Designing a minibinder against a RadC-like JAB domain protein

The target is a RadC-like JAB domain-containing protein from Jannaschia aquimarina.

Target sequence: MSPICLPQQDEFGMVDLEGYVRDAIPEHLAKKVTRSLYDRFGSLEGILSASEYELGSVSDVGPSLASSLVRLGRLSQRRTTARYLDDPVRQYHARLYEVVRSHTAPQCRMQTSAVYLDAIGRPIGRSLIAQGTSNHTPILPRQVVAGALEYNACSVAVCVFTEFPSLKMPDILQGEAVTLDYILSLFDIRLMPVMAYNDLEFRIWPLTEML

Starting binder, our first parent: SFKGLTYEEAAEKFLDVAESIIEEVAAAEPDDDDTLGSAFWNLVKNYVYLEAYHENAESEEDLDLIDEAAEAFYDAYLAIDPKFGIDRVFNFNN

Modelled complex:
Amino acid sequence: MSPICLPQQDEFGMVDLEGYVRDAIPEHLAKKVTRSLYDRFGSLEGILSASEYELGSVSDVGPSLASSLVRLGRLSQRRTTARYLDDPVRQYHARLYEVVRSHTAPQCRMQTSAVYLDAIGRPIGRSLIAQGTSNHTPILPRQVVAGALEYNACSVAVCVFTEFPSLKMPDILQGEAVTLDYILSLFDIRLMPVMAYNDLEFRIWPLTEML
Amino acid sequence: SFKGLTYEEAAEKFLDVAESIIEEVAAAEPDDDDTLGSAFWNLVKNYVYLEAYHENAESEEDLDLIDEAAEAFYDAYLAIDPKFGIDRVFNFNN
């Protein structure tokens, strides 16, 4: 499976399922029914893999909710099985991840670095931009531009380390990336998607906006 | 920009991007690093958006649109790969 970005199954846990159930049955029953589903099937994966018949055996799960849960399970599986997109982009980012992970400071809580790339995307240099113990290490455009020009980079990848298991992009960091993208464009330098990473995995964020 | 696009509009844009990459690569010589690198960069950049659309889809119809776009992106990669080669891309000197 792709290490680029995987939905975390535990984060779509009981609270998220309750929200879905609340749309399908009277609100006062949603928490009870959600708990019953977890008690019967053991996990979100178990619930979403169960047959319509098995789901209908749970108290207060009628045919409509059972059918909806089967459809949700189908959709969830399709969201995670676009494997033919993984190999070339995944391989590139995984190699980049190995480079930045090997140069992340020991016991660092947060770190922002830049990797400078040539015309074909090969790493030709890197800079430590910021590090600290706070929840934010900034993208500092002056330092990134200076490094990019020093190495004659064609593009730059900004890589943000966090010690936390969640790799969600903070709004302030997204704004800093947008600003950096504009500034680099004045020098005809391309900003690659931002990489967020920890010791276990990485995620790639869109440069300017999501859906 | 993908901001504000419906899934149908985004899927069409992804297909256009894939076609553009294939045309650009077809015209390039195998050692034209600027063109091949630019094509790979465009693939990488747009793939991140494609993946976000895929992860956020709320219907099978939207997933069908994105899957078609994804197949076009894989075709674009297959056009790049014989000329580009992953070993040329990731050669980092310590």

All structures and binding outcomes here are computed predictions, not measurements.

Q: What does D33G do to the binder's predicted affinity?

A: It lowers it. The binder's D33, in helix 2, rests against target I120, while glycine makes no lasting contact. That loss is a likely cause, and glycine's flexibility may also weaken the helix.

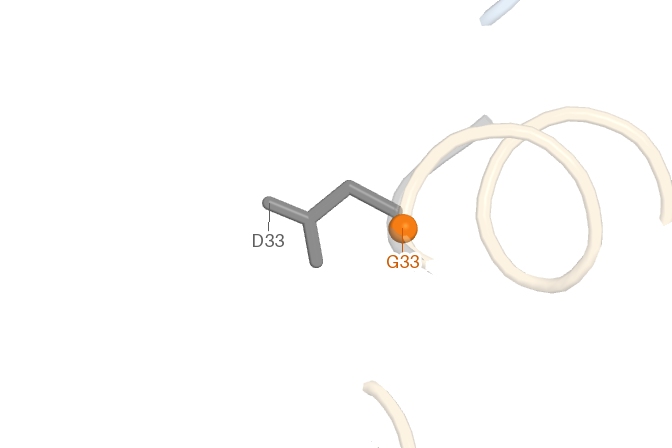
D33G, with the parent overlaid on the new pose, the old side chain gray and the new residue orange; target residues, blue in close-ups, are too distant to appear. Dashes in these pictures mark polar contacts in a single prediction; the description keeps to bonds found in a majority of the models.

Q: Tighter or looser predicted binding after A57Q?

A: Looser. In a binder loop, A57 hydrogen-bonds through its backbone to target R79. The mutant cannot be placed reliably on the target, so we can only suspect that glutamine is too bulky here.

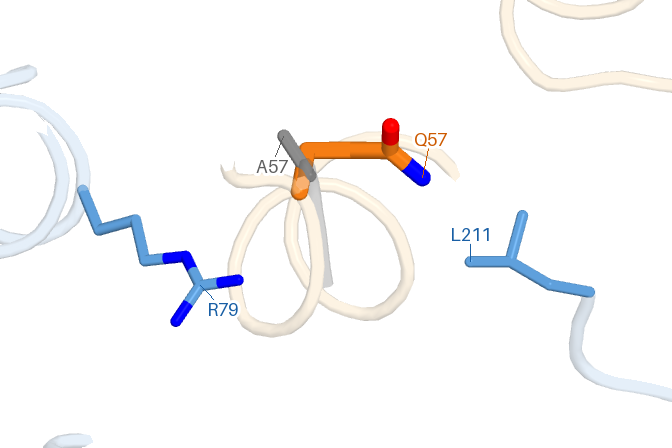
A57Q overlaid on the parent's pose, with target R79 and L211.

Q: Does E60Q reduce modelled binding?

A: No, binding holds, and we keep the parent. Removing this charge from binder helix 3 breaks its salt bridge to target R78, and binder D64 loses its bridge to R78 too. These particular pairings seem dispensable.

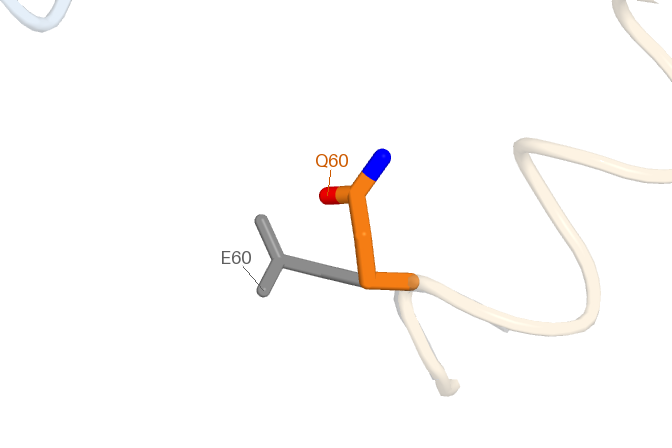
E60Q, with the parent overlaid on the new pose and no target residue near enough to draw.

Q: Does F40K render the binder less effective in the prediction?

A: No, it is about equally effective, and the parent stays. In binder helix 2, lysine lies against target Y92 as phenylalanine does, and adds a hydrogen bond to the backbone of target I120 as the pose shifts. Its long hydrocarbon stem may stand in for the ring.

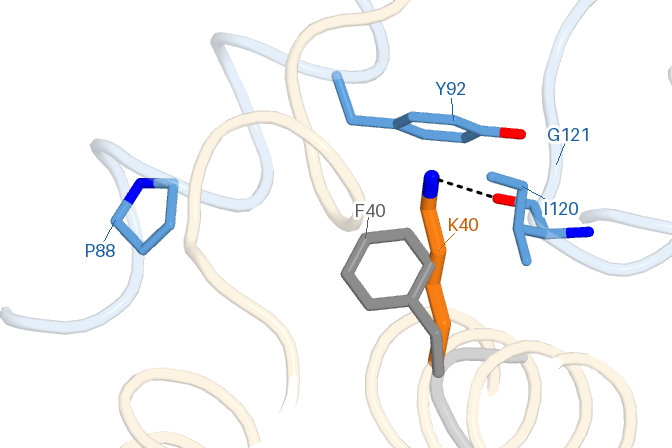
F40K with target P88, Y92, I120 and G121.

Q: What does F2Y do to the computed affinity?

A: Nothing meaningful, so the parent stands. In the binder's opening loop, F2 only grazes target E209, and tyrosine finds no steady partner.

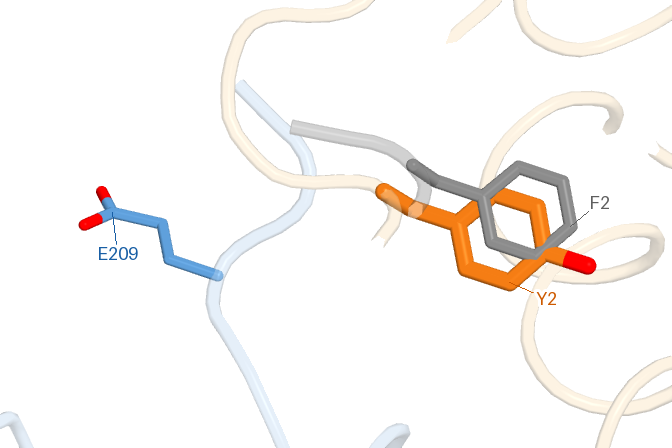
F2Y with target E209.

Q: Should we expect tighter or looser binding after N91W?

A: Looser. The binder's loop residue N91 has no settled contact, whereas tryptophan reaches target R122. Elsewhere, though, binder E55 loses its backbone hydrogen bond to target R79, and binder A70 leaves target Y84. Those losses may outweigh the gain.

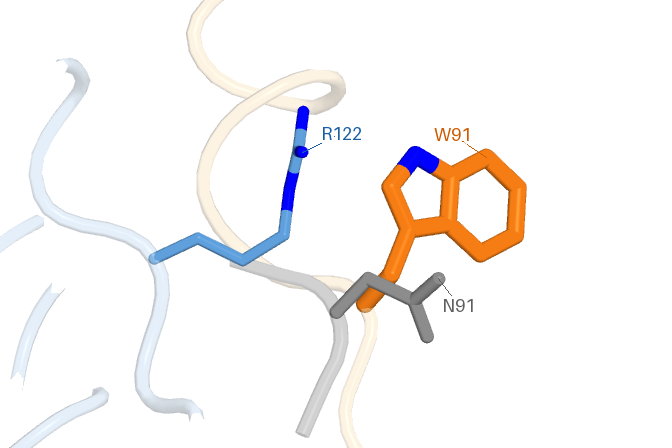
N91W with target R122.

Q: Does E58R reduce predicted binding?

A: No, it holds steady, and the parent is retained. The binder's loop residue E58 merely brushes target L75 and R79, and arginine makes no persistent contact. The position is probably too peripheral for a charge reversal to matter.

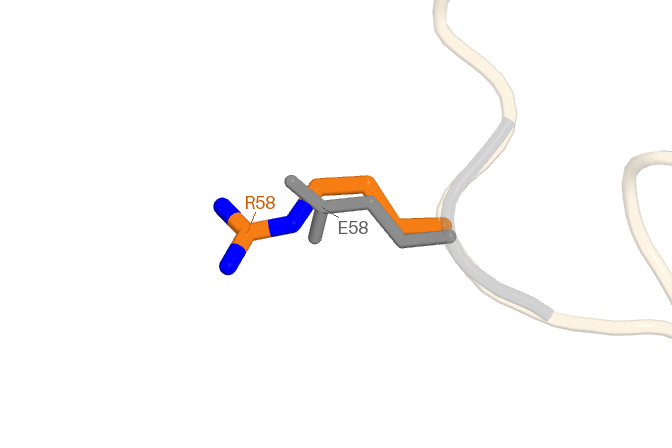
E58R, with the parent overlaid on the new pose and no target residue within drawing range.

Q: Does K45Y make the modelled binder less effective?

A: No, more effective, and this mutant becomes the parent. In binder helix 2, K45 hardly reaches target P193, but tyrosine settles against both M192 and P193. An aromatic ring plausibly suits this nonpolar patch better than a charged side chain. Binder N42 also gains a hydrogen bond to target R190, as does binder Y49 to the backbone of target L207.

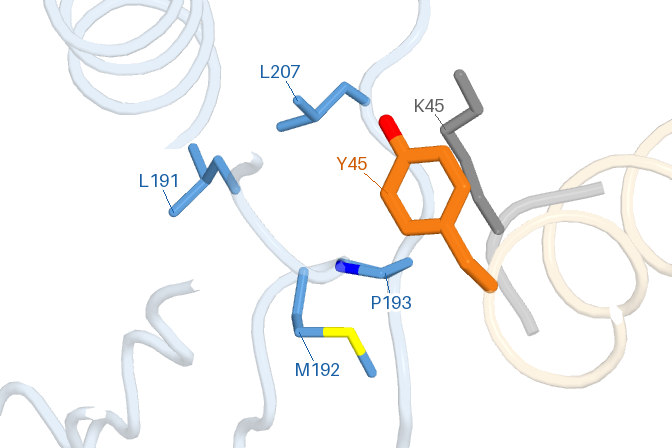
K45Y with target L191, M192, P193 and L207.

Q: What does E55V do to the new parent's predicted affinity?

A: Very little, so it is not kept. At the end of binder helix 2, E55 now only skims target R79. Valine hydrogen-bonds to R79 through its backbone, but binder V48 loses contact with target P206. Such gains and losses may cancel.

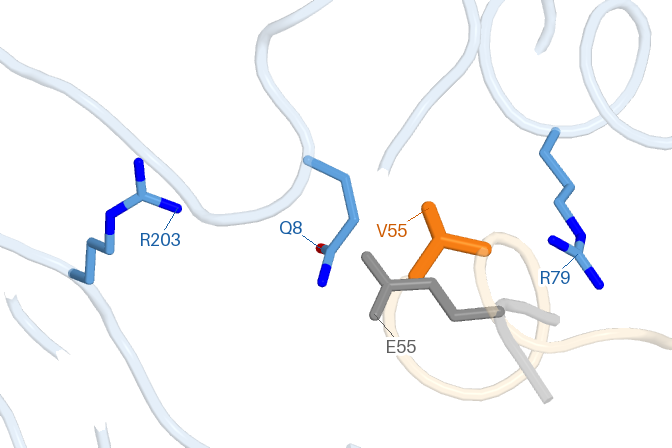
E55V with target Q8, R79 and R203.

Q: Tighter or looser computed binding after W41Y?

A: Tighter, and W41Y joins K45Y in the parent. In binder helix 2, tryptophan lies against target S155, R190 and M192. Tyrosine keeps R190 and M192, adds target L191, and hydrogen-bonds to that residue's backbone. A smaller ring tipped with a hydroxyl seems to fit better here. The pose also shifts, bringing binder F40 against target Y92 and binder L43 against target V89, although binder Y45 leaves target P193.

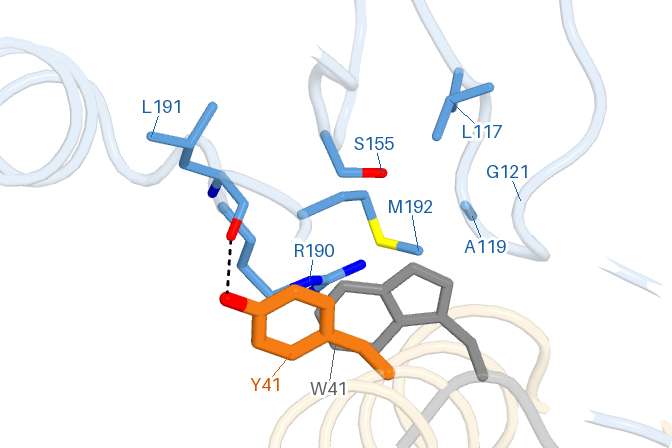
W41Y with target residues including S155, R190, L191 and M192.

Q: Is V44I predicted to reduce binding?

A: No, binding is much the same, and we stay with the parent. In binder helix 2, V44 already meets target V89 and M192. Isoleucine keeps both and reaches target Y92, but valine apparently fills the space well enough.

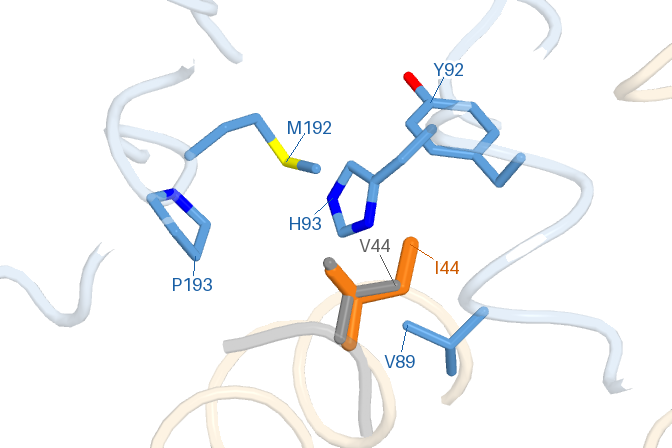
V44I with target V89, Y92, H93, M192 and P193.

Q: Does Y7H+V89A render the binder less effective in the prediction?

A: Yes, less effective. Position 7, in binder helix 1, has no steady target contact before or after. The binder's V89, in helix 4, nestles against target Y92 and I120, which alanine scarcely reaches. Lost nonpolar contact is a plausible cause, but Y7H could affect the binder's fold, and this mutant cannot separate the two.

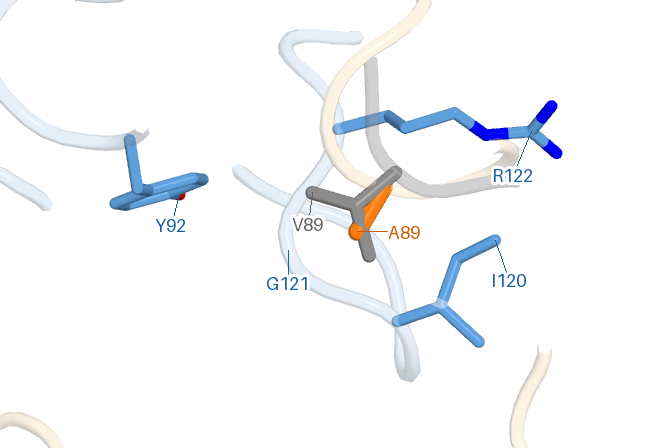
The binder's V89A with target Y92, I120, G121 and R122.

Q: What does L63Q do to the expected affinity?

A: It lowers it. In binder helix 3, L63 sits against target L75 and R78, and polar glutamine holds neither. The pose shifts, binder E55 and A57 lose their backbone hydrogen bonds to target R79, and binder E60 loses a salt bridge to target R74. Leucine may anchor this whole region.

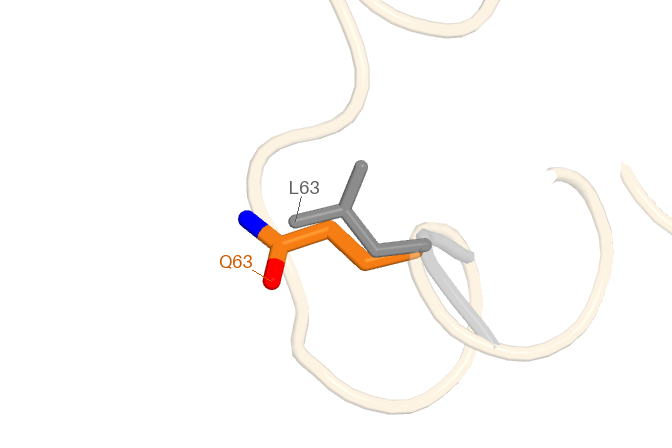
L63Q, with the parent overlaid on the new pose and no target residue close enough to show.

Q: Tighter or looser modelled binding after A57W?

A: Far looser. The parent's loop backbone hydrogen-bonds to target R79 here, while the mutant has no trustworthy pose from which to read contacts. Taken with A57Q, this suggests that the position has little room for a large side chain.

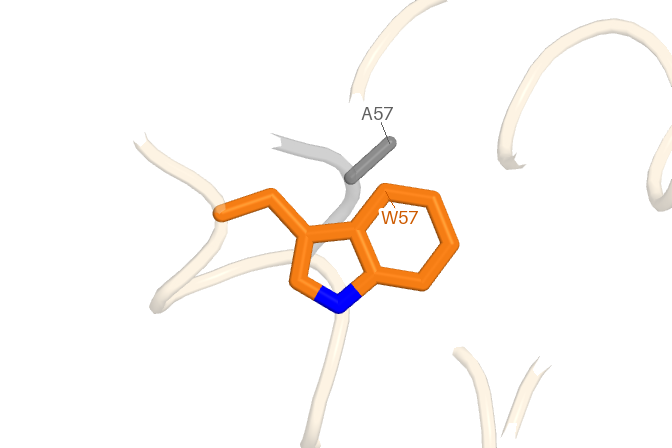
A57W, with no target residue near enough to draw.

Q: Does F40L reduce computed binding?

A: Yes, it does. Leucine gives up this helix 2 position's contact with target Y92, and binder L43 slips off target V89. Since lysine keeps the Y92 contact and is tolerated in the starting binder, reach may matter more here than hydrophobicity alone.

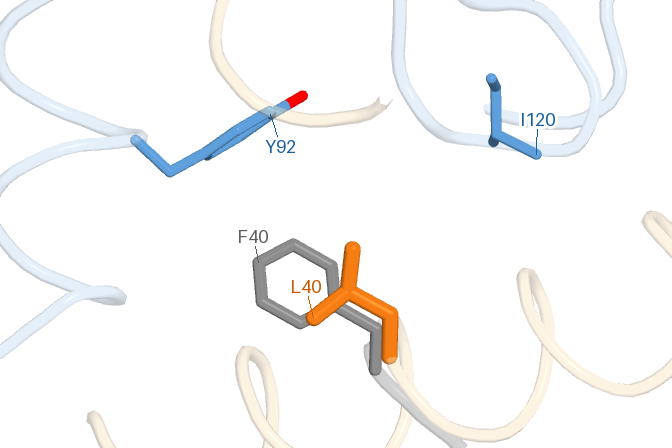
F40L with target Y92 and I120.

Q: Is F2L predicted to make the binder less effective?

A: Yes. In the binder's opening loop, F2 now lightly touches target M210, and leucine has no stable contact. So small a change does not readily explain the drop.

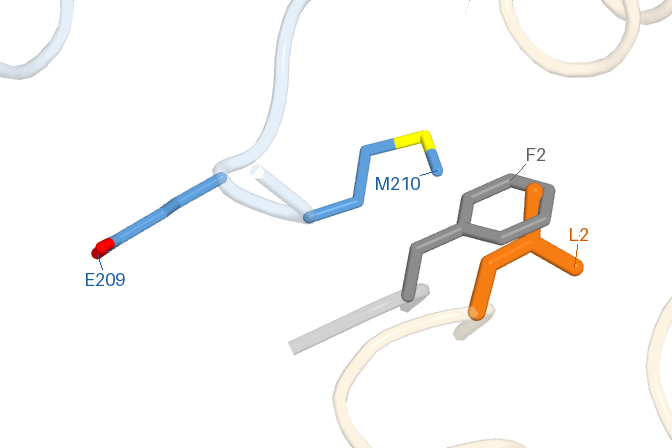
F2L with target E209 and M210.

Q: What does F2Y+Y47W do to predicted affinity?

A: It raises it, and both mutations are kept. The binder's loop residue Y2 rests on target M210, which F2 only grazes. In binder helix 2, W47 gives up tyrosine's hydrogen bond to target D87, but its broader ring covers target P88 as well as D87 and V89. Binder E51 also gains a salt bridge to target R83. F2Y alone is neutral in the starting binder, but that is a different parent, so neither mutation can take sole credit.

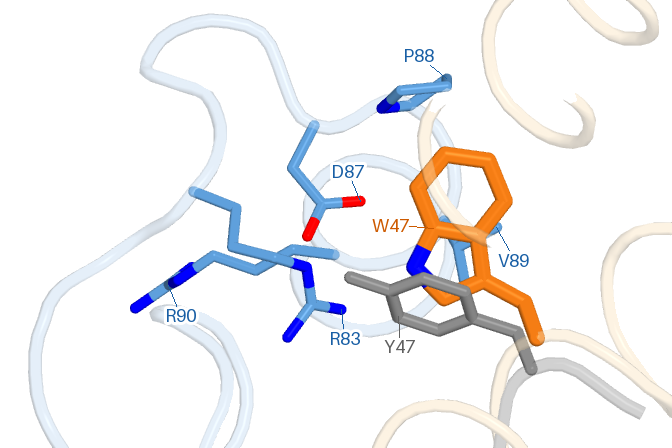
Y47W with target R83, D87, P88, V89 and R90.

The best design overall carries F2Y+W41Y+K45Y+Y47W. It is predicted to bind far better than the starting binder, with a confidently modelled interface.

Final sequence: SYKGLTYEEAAEKFLDVAESIIEEVAAAEPDDDDTLGSAFYNLVYNWVYLEAYHENAESEEDLDLIDEAAEAFYDAYLAIDPKFGIDRVFNFNN

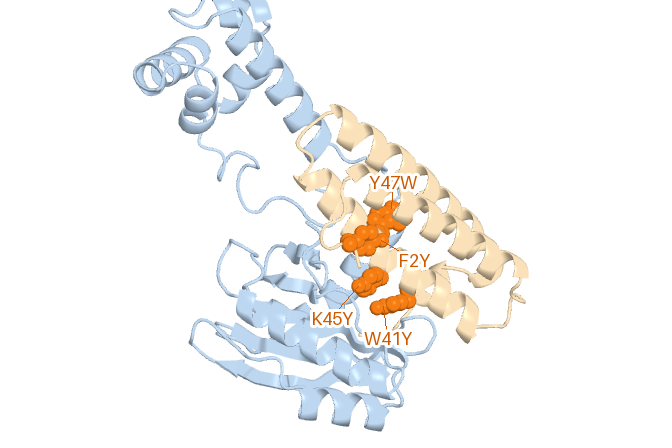
The final complex, with the target pale blue, the binder pale orange and the side chains that differ from the start as orange spheres.

So what does this target want? The predictions favor an aromatic and nonpolar face on binder helix 2. Tyrosine at 41 lies along target R190 to M192 and hydrogen-bonds to the backbone, and tyrosine is preferred over lysine at 45, ending up against target L207. Position 44 accepts valine or isoleucine against target V89 and M192, while 40 seems to need a side chain that reaches target Y92. Tryptophan at 47, over target D87 to V89, and tyrosine at 2, on target M210, are favored as a pair.

Elsewhere, the predictions favor keeping the binder's small A57 beside target R79, its nonpolar L63 against target L75 and R78, and probably its V89 against target Y92 and I120. The charges at binder positions 55, 58 and 60 appear individually negotiable. The binder changes to avoid are bulk at 57, glutamine at 63, glycine at 33, leucine at 2 or 40, tryptophan at 91, and the combination Y7H+V89A.